Nanobody variants against a Campylobacter heme iron utilization protein

The target is a ChuX/HutX family heme iron utilization protein from Campylobacter.

Target sequence: MREKIKALLERNPKISLGEIAKELNISDYEVLLNLPEELCKAAGGERFGEVIKELEGWGEVLFVKNTPNFIIEFRTKIPSGRNAQGFYNFGMGAKGEESHGLGILGGHLRADAIEKIFFVTQTFMGLVTKSVQFYDKNGENIFKIYVARDEKRELSPTQVKAFEEFKAKL

Starting nanobody, numbered sequentially along the chain: EVQLVESGGGLVQPGGSLTLSCAASGFTFSIYHFAWYRQAPGKKRELVAFIDAHGFTHYMDSVKGRFTISRDNAKNSVYLQMNSLRAEDTAVYYCAAQREHDRDGSWGQGTLVTVSS

Predicted starting complex, target first:
Amino acid sequence: MREKIKALLERNPKISLGEIAKELNISDYEVLLNLPEELCKAAGGERFGEVIKELEGWGEVLFVKNTPNFIIEFRTKIPSGRNAQGFYNFGMGAKGEESHGLGILGGHLRADAIEKIFFVTQTFMGLVTKSVQFYDKNGENIFKIYVARDEKRELSPTQVKAFEEFKAKL
Amino acid sequence: EVQLVESGGGLVQPGGSLTLSCAASGFTFSIYHFAWYRQAPGKKRELVAFIDAHGFTHYMDSVKGRFTISRDNAKNSVYLQMNSLRAEDTAVYYCAAQREHDRDGSWGQGTLVTVSS
Repeated sequence: MREKIKALLERNPKISLGEIAKELNISDYEVLLNLPEELCKAAGGERFGEVIKELEGWGEVLFVKNTPNFIIEFRTKIPSGRNAQGFYNFGMGAKGEESHGLGILGGHLRADAIEKIFFVTQTFMGLVTKSVQFYDKNGENIFKIYVARDEKRELSPTQVKAFEEFKAKL
Repeated sequence: EVQLVESGGGLVQPGGSLTLSCAASGFTFSIYHFAWYRQAPGKKRELVAFIDAHGFTHYMDSVKGRFTISRDNAKNSVYLQMNSLRAEDTAVYYCAAQREHDRDGSWGQGTLVTVSS
């Protein structure tokens, strides 16, 4: 599989991940597992705590979830959170209090559902994107965190540095 | 499904002008980013121009000042105005569309532009 993906990238270096999946009749998850390390590196789901704590330090990022009928995109800081009752609870304080303020990410993530966490670099339409993508044990995307862009459509240099430094340790 | 159909290609003399059109269907046009790519025989496909959903544009250096990308959300169409054409602009031109932060993009089948005297 890795050889087939490498061959596609050599023929068309700007081929999208979705086009690779379609051409090879494989899932997005399988594509991400088999990309060259310069485009994608993975952590096991057991490293979620380490990854989410890293993201807390990035400042404002873009949260993304795509479904066939609903695409959610919003700018947010990743708040501190807490494991309780089988979930990682975004924005939950040490006393169980929850944040509900404007622009504060809230929610409950089943902590043991994460199989892989991918650090993905993709170029599309002249834009370089860098994202941290969380996949479940069925190979389905749970959500994605994108490095932020400024009003000039440029990636945050500090977040890019943090992204590459964490990715290098994987 | 997203469908993109390019038109407006043809034979033109150096220094001439052409307008390429890309008609889009099968999706909500206003939330998509669009680009024009080109591919000459034996060469890799290269980005020519990009326009985001909000109208922000970006051009490759080789076409800056000569080409203009635009979009018309009411007509679900993207345009590439090509002025001061040169022989090296000869290529098949492709329209591409993708939603921001989506993994998938769509391509048209291309329209040929030939710049020759």

Every structure and binding outcome here comes from prediction, and none has been measured.

1. Q: Would swapping the binder's H to K at position 58 and R to N at position 103 make predicted binding weaker or stronger? A: Stronger, most likely. The starting nanobody cannot be placed reliably on the target, but this design can. In CDR3, N103 rests against target L17, pairs backbones with L17 and G18, and hydrogen bonds to Q122 and Q133. K58 in CDR2 only grazes target G126, so N103 may matter more, though neither swap is tested alone. This becomes the working design.

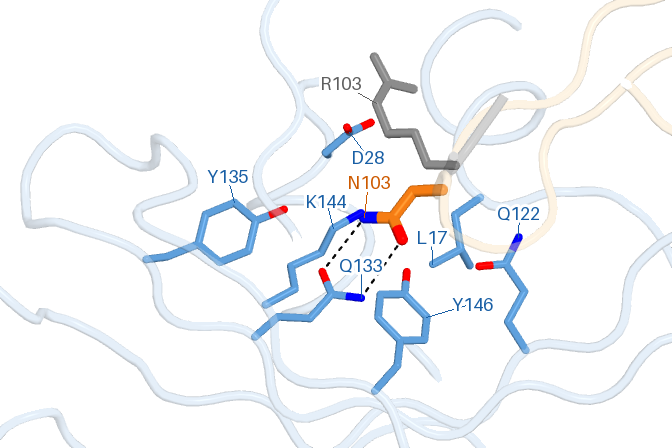
R to N at position 103, with the old side chain gray, the new one orange, and target residues including L17, Q122 and Q133 blue. Only one of the repeated predictions is pictured each time, with dashes for its possible hydrogen bonds; the discussion ignores those that don't recur across predictions.

2. Q: Which is predicted to bind more strongly, the working design or one with H to Y at position 33 and D to P at position 104? A: The working design. Its H33 in CDR1 lies against target L127 and its D104 against target G18, whereas the variant has no dependable placement. Tyrosine may be too large, or proline may restrict CDR3.

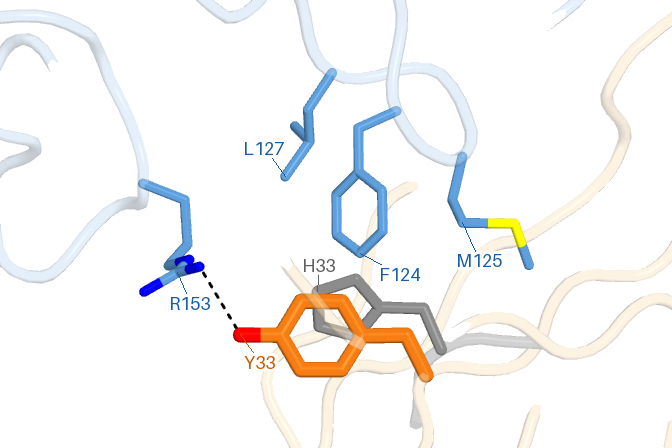
H to Y at position 33, near target F124, M125 and L127.

3. Q: Are A to W at position 96 and Q to L at position 98 expected to enhance or reduce affinity? A: They are expected to reduce it. Binder A96 lightly touches target F124 and M125, and Q98 sits against both. After the swaps, the binding position is uncertain. Although these target residues are hydrophobic, tryptophan may not fit a space that holds alanine.

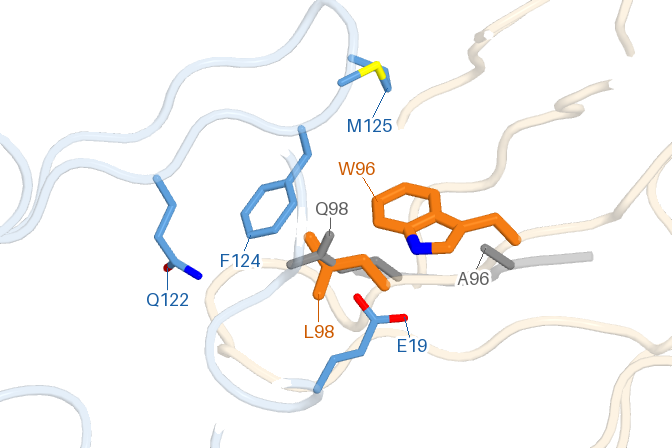
A to W at position 96 and Q to L at position 98, near target F124 and M125.

4. Q: Do Q to Y at position 98 and D to I at position 102 raise predicted binding? A: They don't; they lower it. Beforehand, Q98 meets target F124 and M125, while D102 skims target N66, Q122, K144 and Y146. The variant cannot be placed with confidence, so no new contacts explain the result.

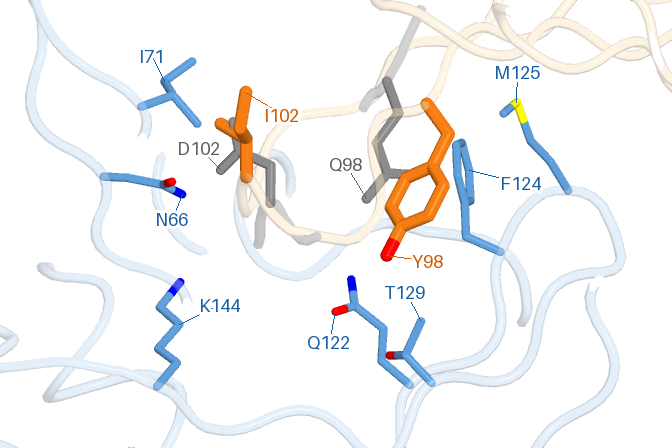
Q to Y at position 98 and D to I at position 102, near target N66, F124, M125 and K144.

5. Q: Do H to E at position 54 and G to E at position 105 bring a gain in predicted affinity? A: Yes, it improves. H54 has no lasting partner, but E54 forms a salt bridge with target R153. Where G105 makes only glancing contacts, E105 hydrogen bonds to target S16 and makes a backbone hydrogen bond with K22, despite the like charge of E19 nearby. Binder R45 gains a salt bridge to that E19, and binder H33 and F50 settle against target F124. These gains apparently outweigh the bonds lost by binder Y37, E100 and H101. Both swaps join the working design.

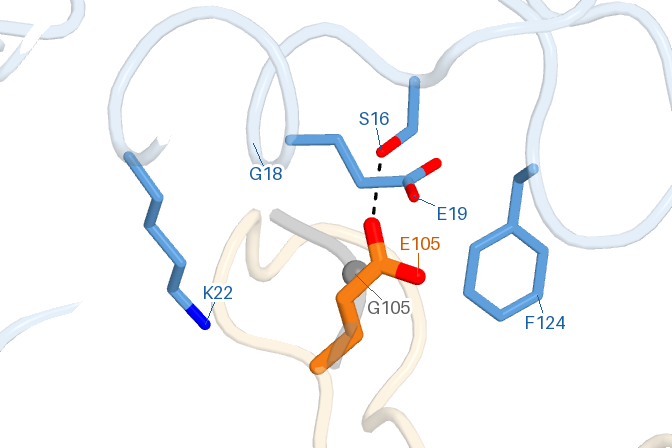
G to E at position 105, near target S16, E19 and K22.

6. Q: Would H to A at position 33 and E to D at position 54 make predicted binding weaker or stronger? A: Much stronger, most likely. A33 keeps the contact with target F124, D54 keeps the salt bridge to target R153, and binder W107 now leans on target E19. Shorter side chains may allow a closer fit, though such similar contacts do not fully explain the large gain. Both swaps are carried forward.

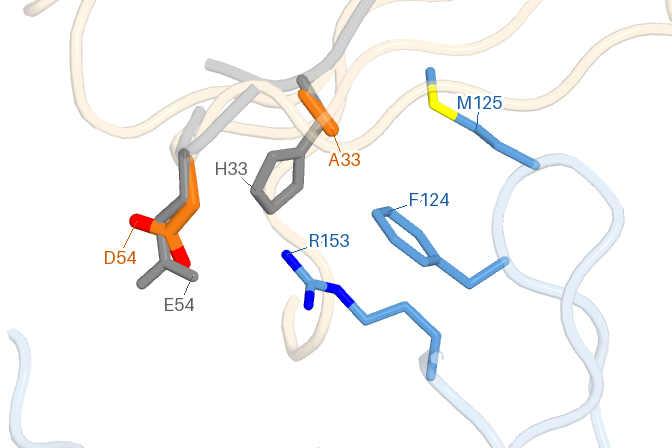
H to A at position 33 and E to D at position 54, near target F124, M125 and R153.

7. Q: Which ranks higher for predicted binding, the working design or one with R to V at position 99 and E to N at position 105? A: The working design. R99 hydrogen bonds to target N66 and lies along I71, while the short, nonpolar V99 only brushes I71 and F124. N105 still meets target E19 but lacks the bond to S16. Binder R45 also loses its salt bridge, and new bonds from binder K44 and D104 apparently fail to compensate.

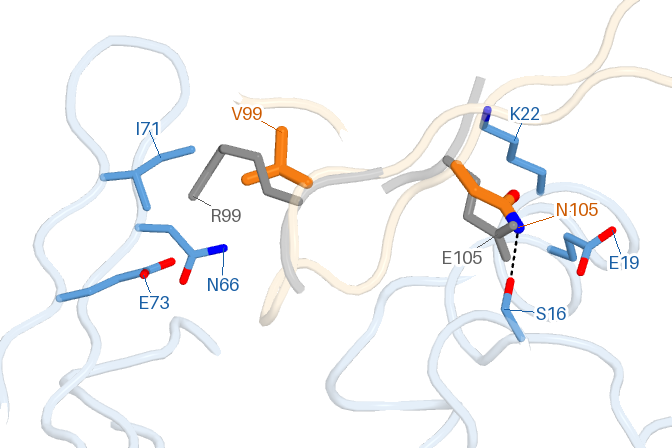
R to V at position 99 and E to N at position 105, near target S16, E19, N66 and I71.

8. Q: Are F to W at position 56 and N to R at position 103 expected to enhance or reduce affinity? A: They are expected to reduce it greatly. W56 keeps target K152 and R153 and adds L127. N103 now hydrogen bonds to target D28 and Q122, and R103 trades those bonds for a salt bridge to D28. Binder R45 and W107 both lose target E19, suggesting that the extra bulk shifts the fit.

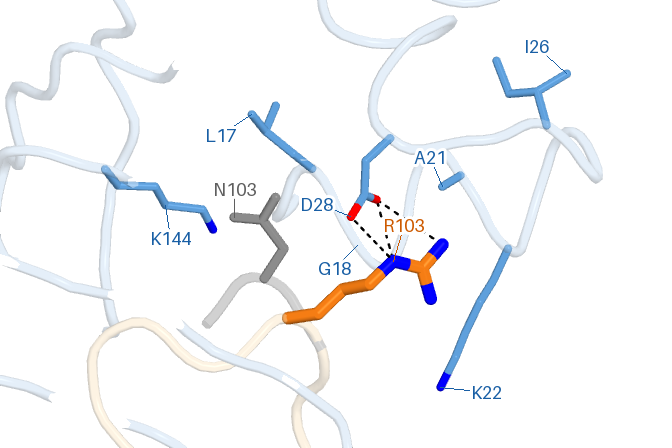
N to R at position 103, near target L17, A21 and D28.

9. Q: Do E to R at position 100 and H to F at position 101 raise predicted binding? A: They don't; they lower it sharply. Reversing the charge at 100 exchanges a salt bridge with target R149 for one with E73. F101 nestles among target L62, V64, E73 and Y146 as histidine does, but its ring cannot hydrogen bond to E73. Binder W107 also loses target E19. The pocket may need a polar ring.

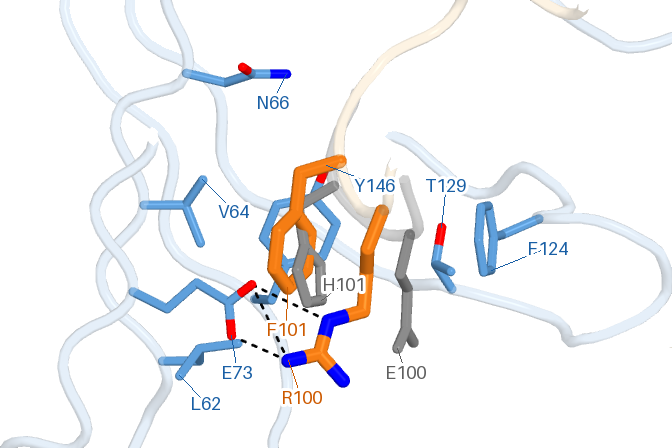
E to R at position 100 and H to F at position 101, near target L62, V64, E73 and Y146.

10. Q: Do R to T at position 99 and N to W at position 103 bring a gain in predicted affinity? A: No, it falls steeply. T99 gives up target N66 and I71 for a faint touch on F124. W103 spreads over target L17, A21, D28, V31 and L32 but loses the hydrogen bonds to D28 and Q122. Added hydrophobic contact seems a poor exchange for these polar bonds.

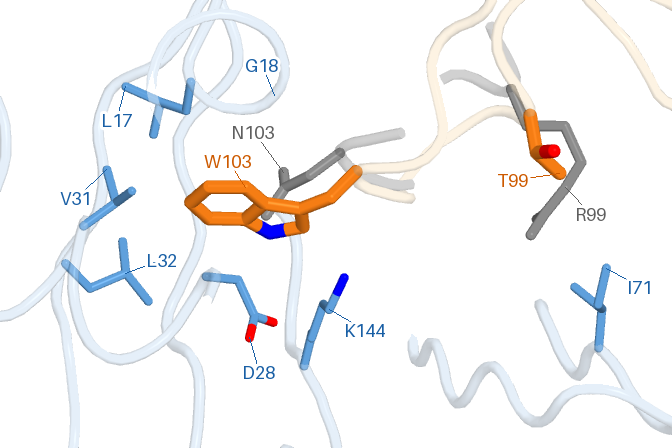
R to T at position 99 and N to W at position 103, near target L17, D28, V31 and I71.

11. Q: Would F to Q at position 56 and S to N at position 106 make predicted binding weaker or stronger? A: Far weaker, most likely. F56 rests against target K152 and R153, whereas Q56 keeps only R153, adding a hydrogen bond. Position 106 goes from no stable contact to grazing target K22. The aromatic ring, well suited to lying along long basic side chains, is plausibly the main loss.

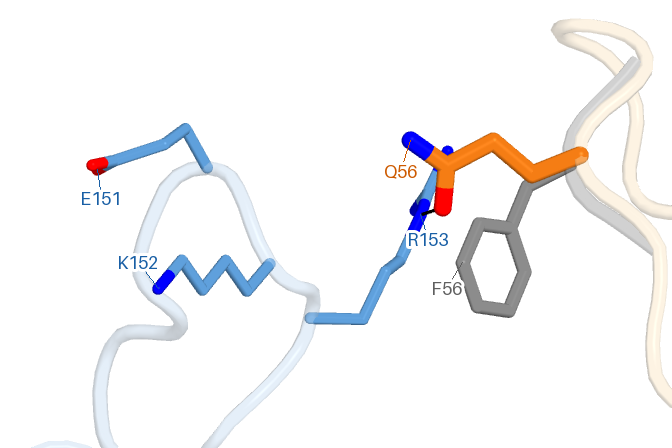
F to Q at position 56, near target E151, K152 and R153.

12. Q: Which is predicted to bind more strongly, the working design or one with R to L at position 99 and E to L at position 105? A: The working design. Leucine side chains cannot supply the hydrogen bonds to target N66 and S16. L99 scarcely reaches target I71 and F124, though L105 stays against target E19. Binder R45 and E100 lose their salt bridges, which new contacts from binder K44 and W107 do not appear to offset.

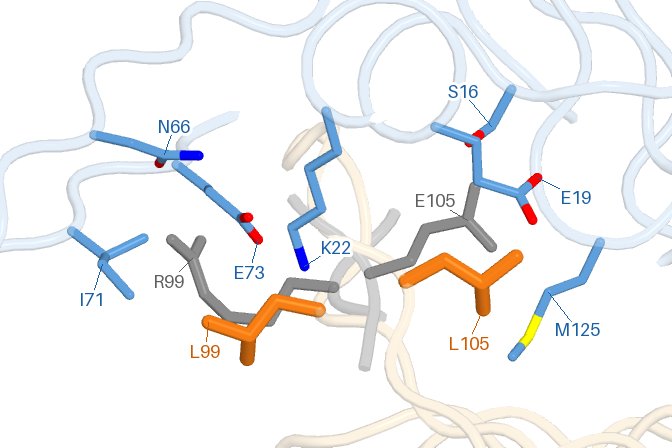
R to L at position 99 and E to L at position 105, near target S16, E19, N66 and I71.

13. Q: Are A to P at position 35 and A to L at position 96 expected to enhance or reduce affinity? A: A large reduction is expected. P35 keeps alanine's contact with target M125, while L96 loses its light touch there. Neighboring binder residues rearrange: A33 and F50 leave target F124, Q98 leaves M125, and A33 and L47 move onto M125. The two alanines may help shape the surface that receives this target patch.

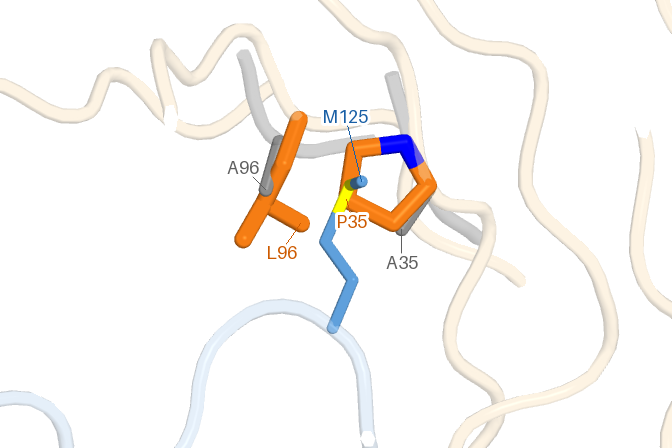
A to P at position 35 and A to L at position 96, near target M125.

14. Q: Do E to R at position 100 and H to G at position 101 raise predicted binding? A: They don't; they lower it greatly. R100 again pairs with target E73 instead of R149. Glycine has no ring to fill the pocket and makes only a backbone hydrogen bond with target K144. Despite some new CDR3 contacts, binder R45 and W107 lose target E19, and E105 loses target S16.

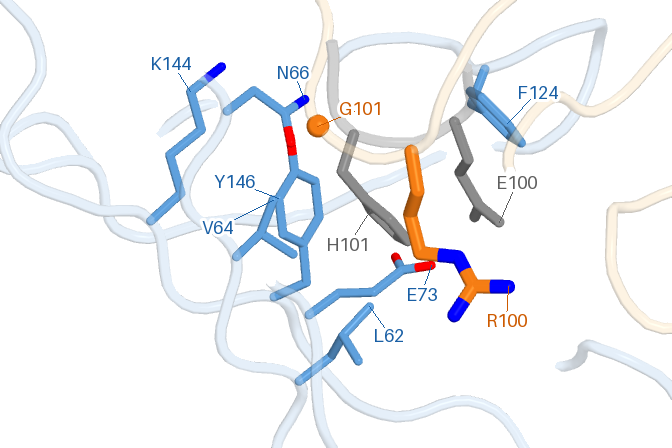
E to R at position 100 and H to G at position 101, near target L62, E73, K144 and Y146.

15. Q: Do F to W at position 50 and N to H at position 103 bring a gain in predicted affinity? A: No, it drops a long way. W50 retains target F124, M125 and L127 and adds R153. H103 meets target L17 and bonds to D28, but loses Q122. Binder K58 gains target L127 and E154 while binder R45 and W107 lose E19, so the larger residues may tilt the nanobody.

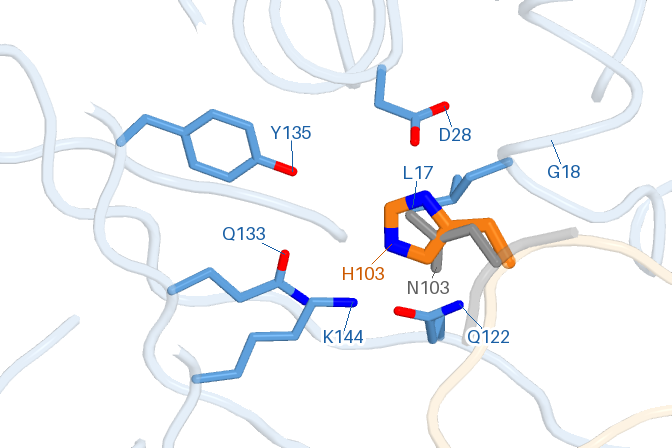
N to H at position 103, near target L17, D28 and Q122.

16. Q: Would F to Y at position 50 and K to T at position 58 make predicted binding weaker or stronger? A: Weaker, most likely. Y50 covers target F124, M125 and L127 just as F50 does, and T58 loses only faint contacts with target G126 and L127. The contacts explain little, although a hydroxyl may be costly beside this hydrophobic patch.

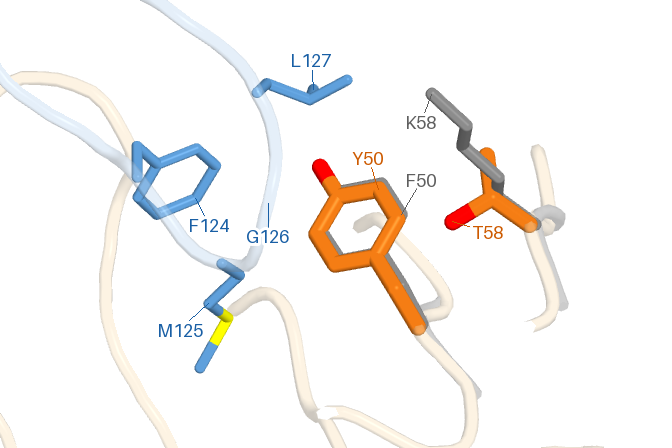
F to Y at position 50 and K to T at position 58, near target F124, M125, G126 and L127.

17. Q: Which ranks higher for predicted binding, the working design or one with F to S at position 56 and D to N at position 102? A: The working design, by a wide margin. S56 hydrogen bonds to target R153 but gives up the ring's packing against K152 and R153. Position 102 skims target N66 either way, and binder W107 loses target E19. As with glutamine, a hydrogen bond seems not to replace the ring.

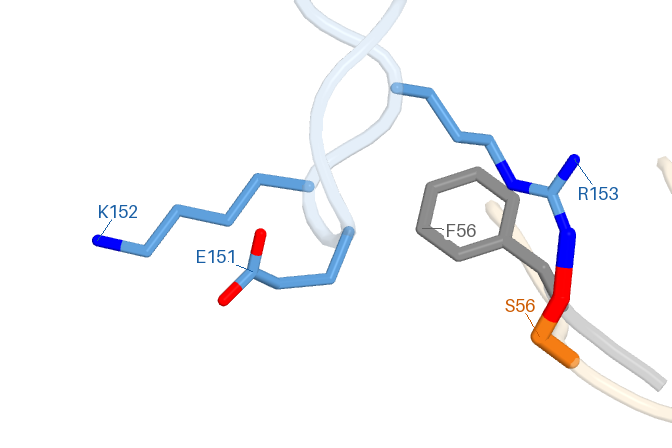
F to S at position 56, near target E151, K152 and R153.

18. Q: Are A to L at position 33 and F to I at position 50 expected to enhance or reduce affinity? A: They are expected to reduce it sharply. L33 still meets target F124, but I50 loses that residue and holds only M125 and L127. Binder W107 also leaves target E19. F124 may be best accommodated by a small residue at 33 beside a flat ring at 50.

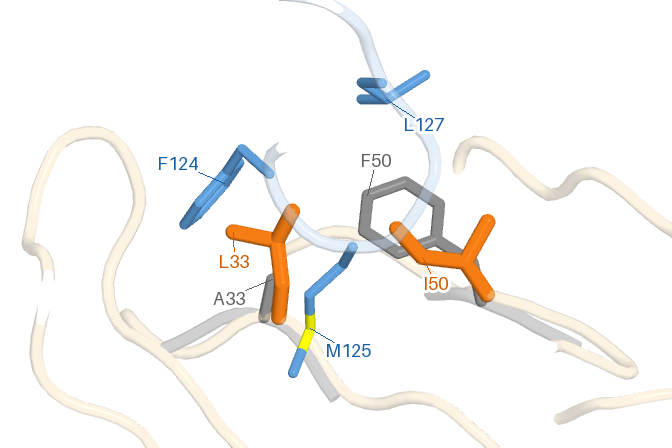
A to L at position 33 and F to I at position 50, near target F124, M125 and L127.

Design 6 is the best overall, with a confidently modelled interface and far stronger predicted binding than the start. It carries A33, D54, K58, N103 and E105.

Final sequence: EVQLVESGGGLVQPGGSLTLSCAASGFTFSIYAFAWYRQAPGKKRELVAFIDADGFTKYMDSVKGRFTISRDNAKNSVYLQMNSLRAEDTAVYYCAAQREHDNDESWGQGTLVTVSS

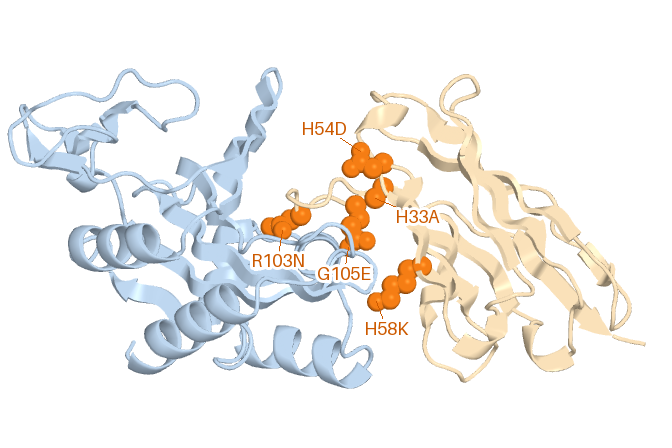
The final complex, with the target pale blue, the binder pale orange, and side chains that differ from the start as orange spheres.

Because the swaps come in pairs, preferences at single positions are inferences. Around the target's hydrophobic F124, M125 and L127, the predictions favor binder F50 and Q98 with small alanines at 33, 35 and 96. At the target's basic K152 and R153, they favor the ring of F56, with acidic D52 and D54 pairing with R153.

In CDR3, they favor matched polar side chains: R99 for target N66 and I71, E100 for target R149, H101 for the pocket at target E73, N103 for target D28 and Q122, and E105 for target S16. Framework R45 and W107 complete the interface at target E19. The predictions argue against adding bulk at 33, 50, 96 or 103, removing the rings at 50, 56 or 101, reversing the charge at 100, and trading CDR3 hydrogen bonds for hydrophobic contact.